A histidine on a helix of the target, a SET domain-containing protein from Bacteroidota, meets both CDR2 and CDR3 of the starting nanobody. Around it lie charged helical residues, more histidines and a short aromatic strand. All structures and outcomes here come from computation, and none has been measured.

Target sequence: MLSLPHLYVAPSDLGGRGVFTARSIPPETIIELAPVILLSAEDRVIIHETHLHDYYFQWDGNRAAIALGLGSIYNHANQANAAFKLDYEFKQIRFAAVCEISAGSEITVDYRLGAPDMKLWFTDES

Starting nanobody: QVQLQESGGGLVQPGGSLRLSCAASGTTGNLDYAGWYRQAPGKERELVASIGLRSGTLYAESVEGRFTISRDNVKNTLYLQMNSLKPEDTAMYYCRDRRGNSWGQGTQVTVSS

Computed backbone of the complex, before any changes:
């Protein structure tokens, strides 16, 4: 596991809690390599009926992944300052800055862009 | 507080298709975590399909391959496209916003020859 030393969890204007940085982060900096707990397709159905339905990531083969570290806490924004990528080989989620992230700012991800294997389920038909 | 209104139900023959809509109104209604449930007479309400930001889509085994959940973010509307309908799909269908734990009033789907 790898994570920047100046990350912290705090209440978010986007709702609930979010991940913030105490220092600026340059573009393309790896923010976190979050290991995952993988769950089978059958276990995914079970946890879907729990609060975890808000936190798990779709993985391959209809599986689910629970990100460790801060990986389950990053909030969505349409104009996100970070991106994620699923690393199936090392069973981790890579979070990296896509632009400079100022000190004190929330780190956000656009989950609608997804990982390469995720289906796009949010469409704008207009 | 979000309010949900389902529409699109009706009577259809086996093998037919229907498209259910759930319009969200009120203070939120982004439907980031939402789903369709159904309840047949004498049975418990069951999940049909759900959609979430990073969790993707999840379908009940009995409808997978036949039903498709989708969302229009501009219209703030959740859809359920139901193809290859069977008599077993007859039920009252409910839209749910999971974040606000809100339910619609339901729309009846009846599949009968």
């Amino acid at each position: 596991m790898l994570s920047l030393p100046h990350l912290y969890v705090a209440p978010s204007d986007l709702g609930g809690r979010g991940v913030f940085t105490a220092r600026s982060i340059p573009p393309e900096t790896i923010i976190e390599l979050a290991p995952v707990i993988l769950l089978s397709a059958e276990d995914r159905v079970i946890i879907h009926e729990t609060h975890l339905h808000d936190y798990y990531f779709q993985w391959d083969g209809n599986r689910a992944a629970i990100a460790l570290g801060l990986g389950s806490i990053y909030n969505h924004a349409n104009q996100a300052n970070a991106a994620f990528k699923l690393d199936y080989e090392f069973k981790q989620i890579r979070f990296a800055a896509v632009c400079e992230i100022s000190a004190g700012s929330e780190i956000t991800v656009d989950y609608r862009l997804g990982a390469p294997d995720m289906k796009l389920w949010f469409t704008d038909e207009s | 507080q979000v309010q949900l209104q389902e529409s699109g139900g009706g009577l259809v023959q086996p093998g037919g298709s229907l498209r259910l809509s759930c319009a969200a109104s009120g203070t939120t209604g982004n439907l980031d975590y939402a789903g369709w449930y159904r309840q047949a007479p004498g049975k418990e309400r069951e999940l049909v399909a759900s959609i979430g930001l990073r969790s993707g889509t999840l379908y009940a085994e009995s409808v997978e391959g036949r039903f498709t959940i989708s969302r229009d973010n501009v219209k703030n509307t959740l859809y359920l496209q139901m193809n290859s309908l069977k008599p077993e799909d007859t039920a009252m269908y409910y839209c749910r916003d999971r974040r606000g734990n809100s339910w619609g009033q339901g729309t009846q789907v009846t599949v009968s020859s």

Numbering is sequential along each chain, with no antibody scheme, which makes that histidine the target's His48. Every mutation is in the nanobody, and each mutant is compared with its parent, the best design so far.

## Ser50Ala

Does the hydroxyl at this CDR2 position matter? Ser50Ala is predicted to be deleterious, so serine stays. Alanine still rests against the target's His48 but cannot keep serine's hydrogen bond to it. That loss seems to outweigh new bonds from the nanobody's Tyr37 and Arg98 to the target's Glu49.

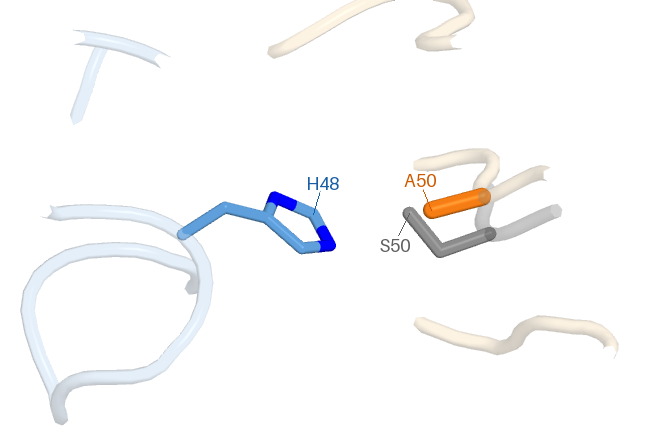
Ser50Ala beside His48, with the old side chain in gray, the new one in orange and the target's residue in blue. Each close-up shows one of several predicted models, with close polar atoms joined by dashes; a bond that most other predictions lack is treated as absent in the text.

## Arg54Lys

Are two positive side chains interchangeable in CDR2? Arg54Lys is predicted to be beneficial and becomes the parent. Lysine gives up several of arginine's hydrogen bonds, yet still lies against the target's Tyr55, Phe57 and Tyr111 and bonds to the backbone at Gln58 and Ser72. A slimmer chain may fit better among these rings. The nanobody's Arg98 also gains a salt bridge to the target's Glu49.

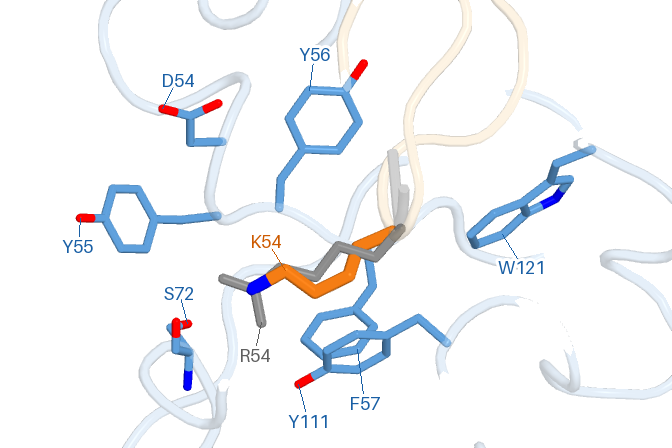
Arg54Lys among the target's Tyr55, Phe57, Ser72 and Tyr111.

## Arg98Tyr

What happens when CDR3 trades a charge for a ring? With Arg98Tyr the modelled interface improves, and the mutation is carried forward. Arginine's salt bridge to the target's Glu49 disappears, but where arginine leaned only on His53, tyrosine lies against both His48 and His53 and hydrogen-bonds to His48. Covering both target histidines is plausibly worth more than the charge pair.

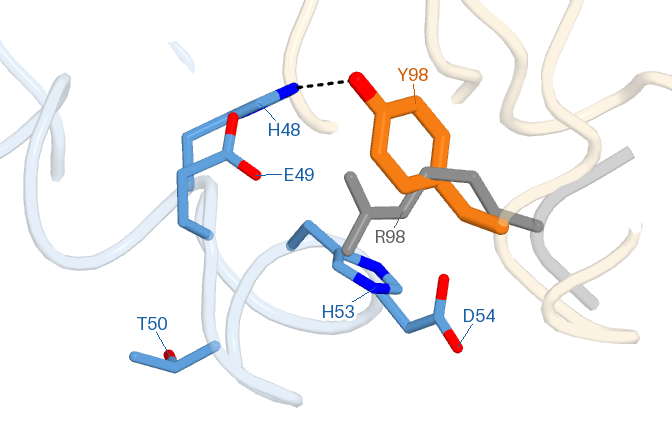
Arg98Tyr with the target's His48, Glu49 and His53.

## Lys54Trp

Would a ring also suit position 54, given its aromatic neighbours? Lys54Trp is predicted to be severely damaging, and lysine stays. The mutant cannot be placed reliably on the target, so its contacts are unknown. The rigid indole may be too bulky for the space lysine occupies.

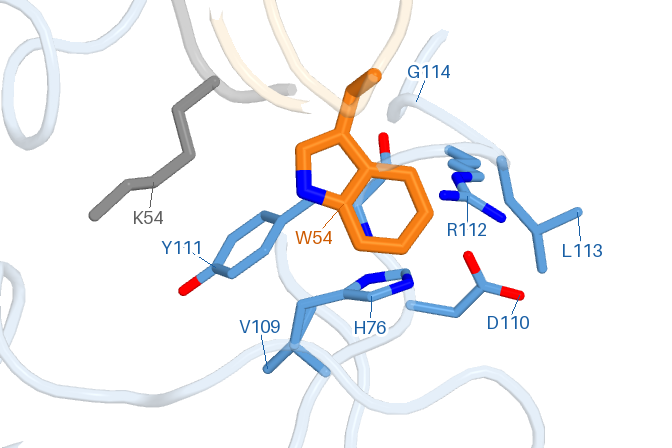
Lys54Trp laid onto the parent's pose, near the target's His76, Tyr111 and Arg112.

## Thr28Gly

What does removing a side chain from CDR1 do? Thr28Gly is predicted to be neutral and is not kept. Neither threonine nor glycine makes lasting contact with the target, which probably explains the indifference.

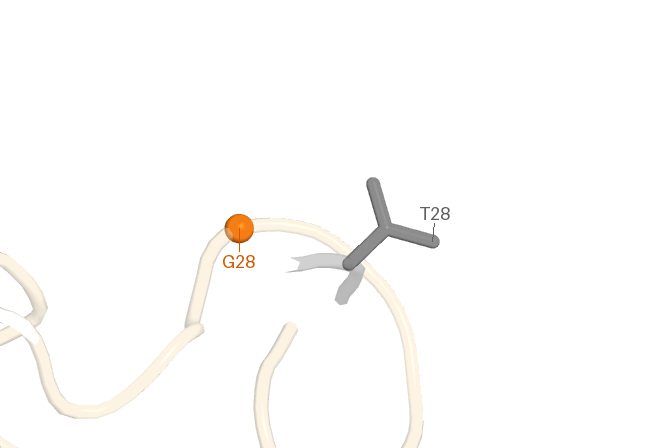
Thr28Gly, with the parent laid onto the new pose and no target residue near enough to draw.

## Gly100Ser

And what of adding a side chain to CDR3? Gly100Ser is predicted to be tolerated, without gain, so the parent stands. Serine offers a hydroxyl but, like glycine, finds no steady partner on the target.

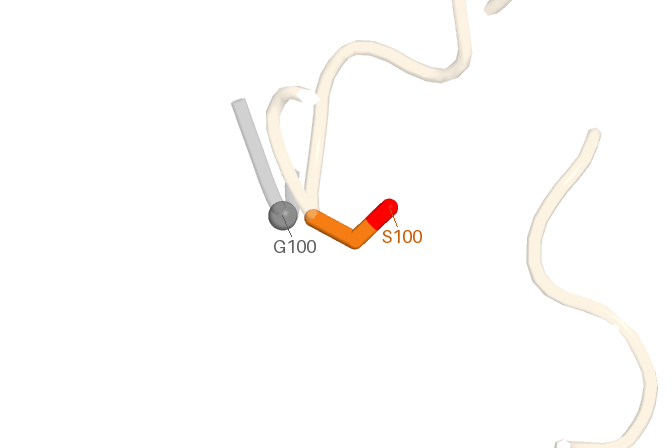
Gly100Ser, with no target residue close enough to show.

## Tyr98Glu

Can an acid serve at position 98? Tyr98Glu is expected to reduce affinity sharply and is dropped. Glutamate only grazes the target histidines that tyrosine covered, and the nanobody's Tyr37 and Arg96 lose their bonds to the target's Glu49. A negative charge may also be unwelcome near that residue and the target's Asp54.

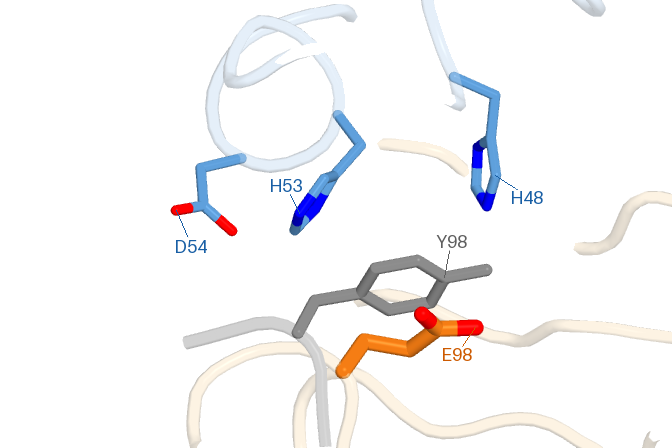
Tyr98Glu with the target's His48, His53 and Asp54.

## Tyr98Thr

Is a hydroxyl enough without the ring? The Tyr98Thr mutant is predicted to bind more weakly, so tyrosine remains. Threonine touches and hydrogen-bonds to the target's His53 but lets go of His48. It appears too short to span the pair.

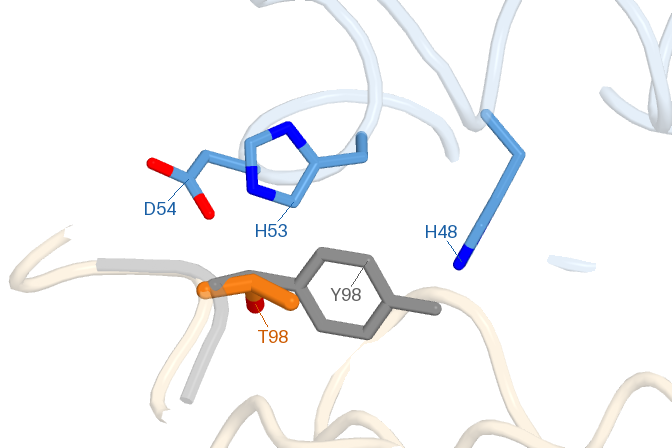
Tyr98Thr beside the target's His48, His53 and Asp54.

## Lys54Gln

Does position 54 need its charge? Lys54Gln is predicted to be neutral, and the parent keeps lysine. Glutamine retains contact with the target's Phe57, Tyr111 and Gln58, and bonds to the backbone at Asp54 and Tyr56 in place of Ser72. Alongside arginine and tryptophan, this suggests that a flexible chain with a compact polar tip matters more than charge.

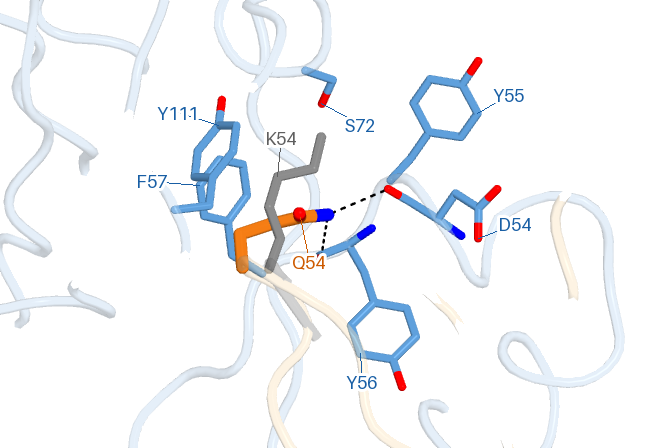
Lys54Gln among the target's Asp54, Tyr56, Phe57 and Tyr111.

## Gly100Ala

How does a methyl group fare at position 100? With Gly100Ala the modelled interface is essentially unchanged, and glycine stays. Alanine makes no persistent contact with the target either, so the choice among these small residues seems to matter little.

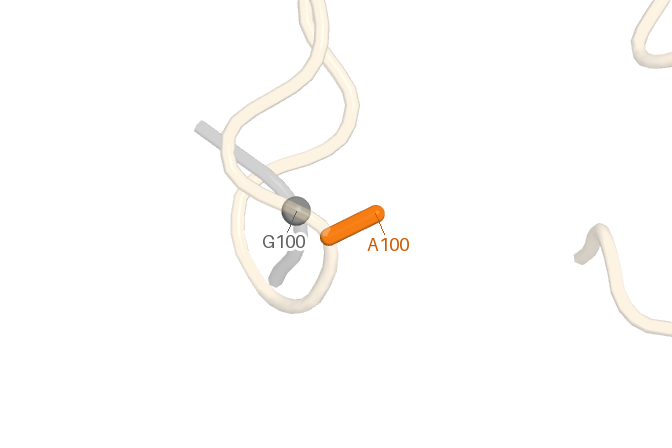
Gly100Ala, with no target residue within drawing range.

## Tyr33Asn

What follows when a CDR1 ring shrinks to an amide? Tyr33Asn is expected to enhance affinity, and this mutant becomes the parent. Tyrosine merely rested against the target's Asp54, whereas asparagine hydrogen-bonds to it. An amide is a natural donor for an acidic residue, which may explain the gain even though the nanobody's Arg96 loses its salt bridge to the target's Glu49.

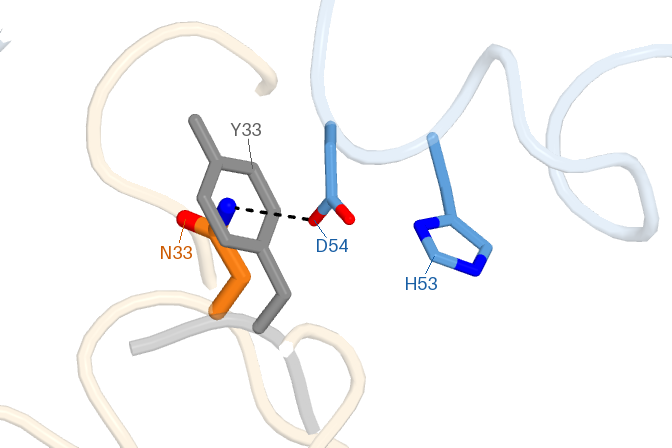
Tyr33Asn next to the target's His53 and Asp54.

## Tyr98His

Can a different ring do tyrosine's job in CDR3? Tyr98His is predicted to be deleterious and is set aside. The new histidine engages the target's His53 but not His48, and the nanobody's Asn73 loses its bond to the target's Arg112. Although the nanobody's Arg96 regains its salt bridge, reaching both target histidines again appears to count for more.

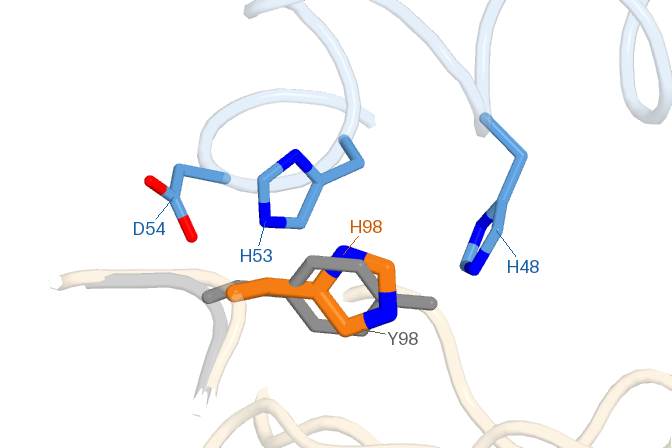
Tyr98His with the target's His48, His53 and Asp54.

## Gly56Thr

What if a CDR2 glycine acquires a branched side chain? With Gly56Thr the modelled interface deteriorates badly, so glycine is retained. Glycine only brushes the target's Arg44 and Gln58, while threonine presses against Tyr56, Phe57 and Gln58 and bonds to the His53 backbone. But the nanobody shifts, and its Tyr37 and Ser50 lose contacts with the target's Glu49 and His48, respectively. Glycine probably lets the loop sit in a way that threonine cannot.

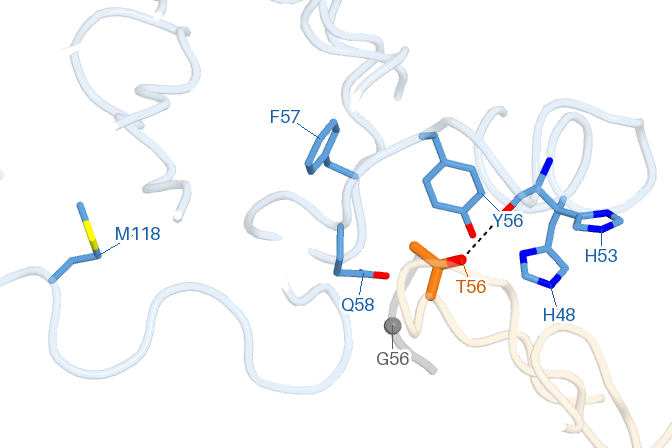
Gly56Thr near the target's His53, Tyr56, Phe57 and Gln58.

## Ser55Asp

How is a negative charge received one position earlier in the loop? Ser55Asp is predicted to be highly damaging and is discarded. Serine nestles against the target's Tyr56 while its backbone bonds to the target's Arg44. No dependable pose emerges for the mutant, so contacts cannot tell us whether size or charge is responsible.

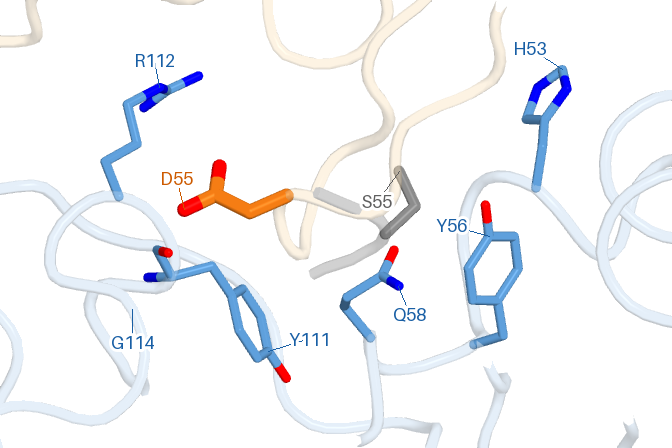
Ser55Asp with the target's Tyr56, Gln58, Tyr111 and Arg112.

## Leu53Lys

Can lysine's long chain stand in for a CDR2 leucine? The Leu53Lys mutant is predicted to bind far more weakly, and leucine stays. Leucine lies against the target's His76 and Arg112, while lysine meets His76 and Tyr111 in a shifted pose. The nanobody's Asp32 and Asn73 both lose their bonds to the target's Arg112, so repulsion between lysine and that arginine is a plausible cause.

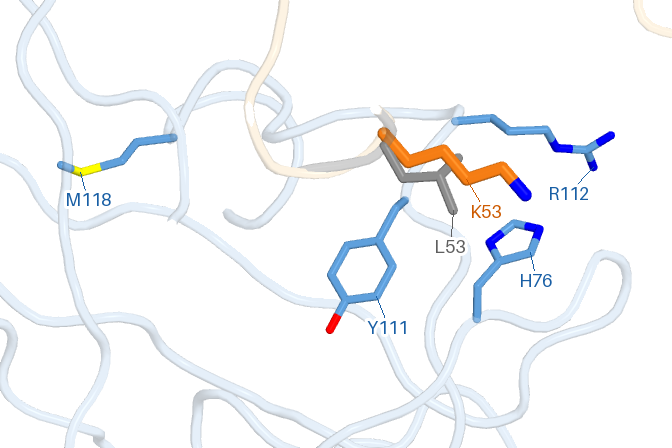
Leu53Lys beside the target's His76, Tyr111 and Arg112.

## Ser50Arg

What does a longer reach bring at position 50? Ser50Arg is expected to reduce affinity greatly and is not adopted. Arginine keeps a hydrogen bond to the target's His48 and adds others to Tyr56 and the His53 backbone, but brings its charge close to the target's Arg44. Repulsion and crowding probably outweigh the added bonds. Together with alanine, this points to a small, polar residue here.

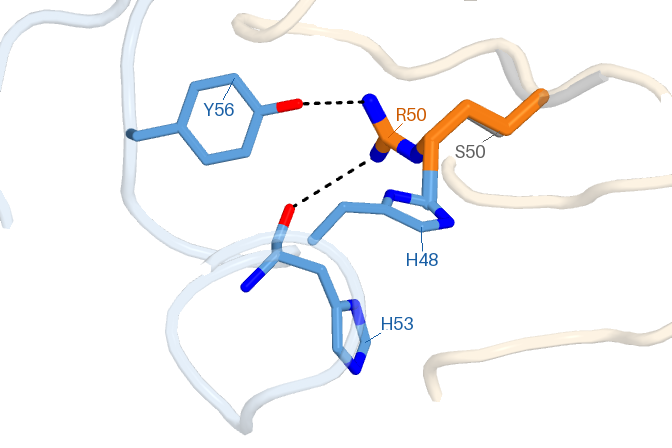
Ser50Arg with the target's His48, His53 and Tyr56.

## Leu58Met

Does the shape of this hydrophobic CDR2 side chain matter? Leu58Met is predicted to be neutral, leaving the parent in place. Methionine preserves leucine's contacts with the target's Arg44 and His48 and also reaches Val45, while the nanobody's Asn73 loses its bond to the target's Arg112. Either side chain seems able to cover this face of the helix.

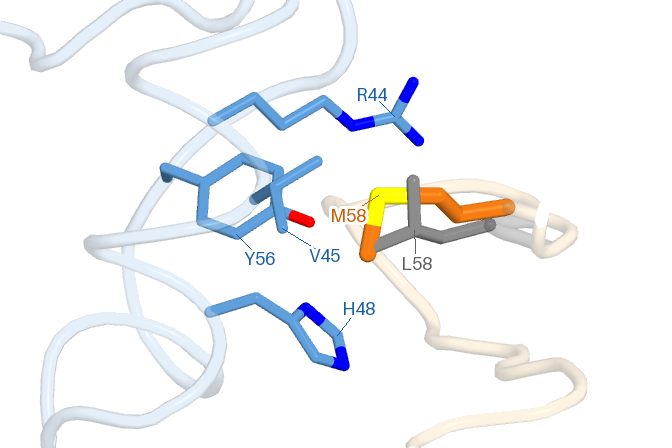
Leu58Met against the target's Arg44, Val45 and His48.

## What the target asks for

The best design is Tyr33Asn + Arg54Lys + Arg98Tyr, which is predicted to bind far more tightly than the starting nanobody and has a confidently modelled interface.

Final sequence: QVQLQESGGGLVQPGGSLRLSCAASGTTGNLDNAGWYRQAPGKERELVASIGLKSGTLYAESVEGRFTISRDNVKNTLYLQMNSLKPEDTAMYYCRDYRGNSWGQGTQVTVSS

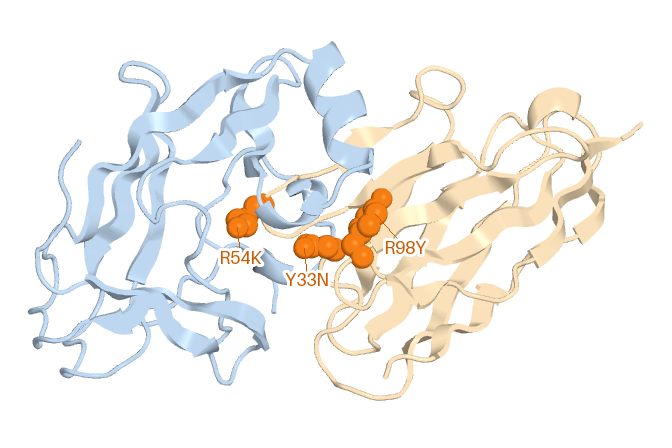
The final complex, with the target in pale blue, the nanobody in pale orange and the side chains changed from the start as orange spheres.

The predictions favor an interface carried largely by CDR2. They prefer a small hydrogen-bonding serine at 50 for the target's His48, and an uncharged leucine at 53 for its His76 and Arg112. Position 54 takes a slender lysine or glutamine among the target's aromatic rings, followed by serine at 55, glycine at 56, and leucine or methionine at 58. Outside that loop, they favor asparagine at 33 to bond with the target's Asp54, and tyrosine at 98 to span its His48 and His53.

The models disfavor bulk at nanobody positions 54 and 56, positive charge at 50 and 53 near the target's arginines, acids at 55 and 98, and any side chain at 98 that abandons the target's His48. Above all, they favor side chains that suit the local space and charge over those that simply make more contacts.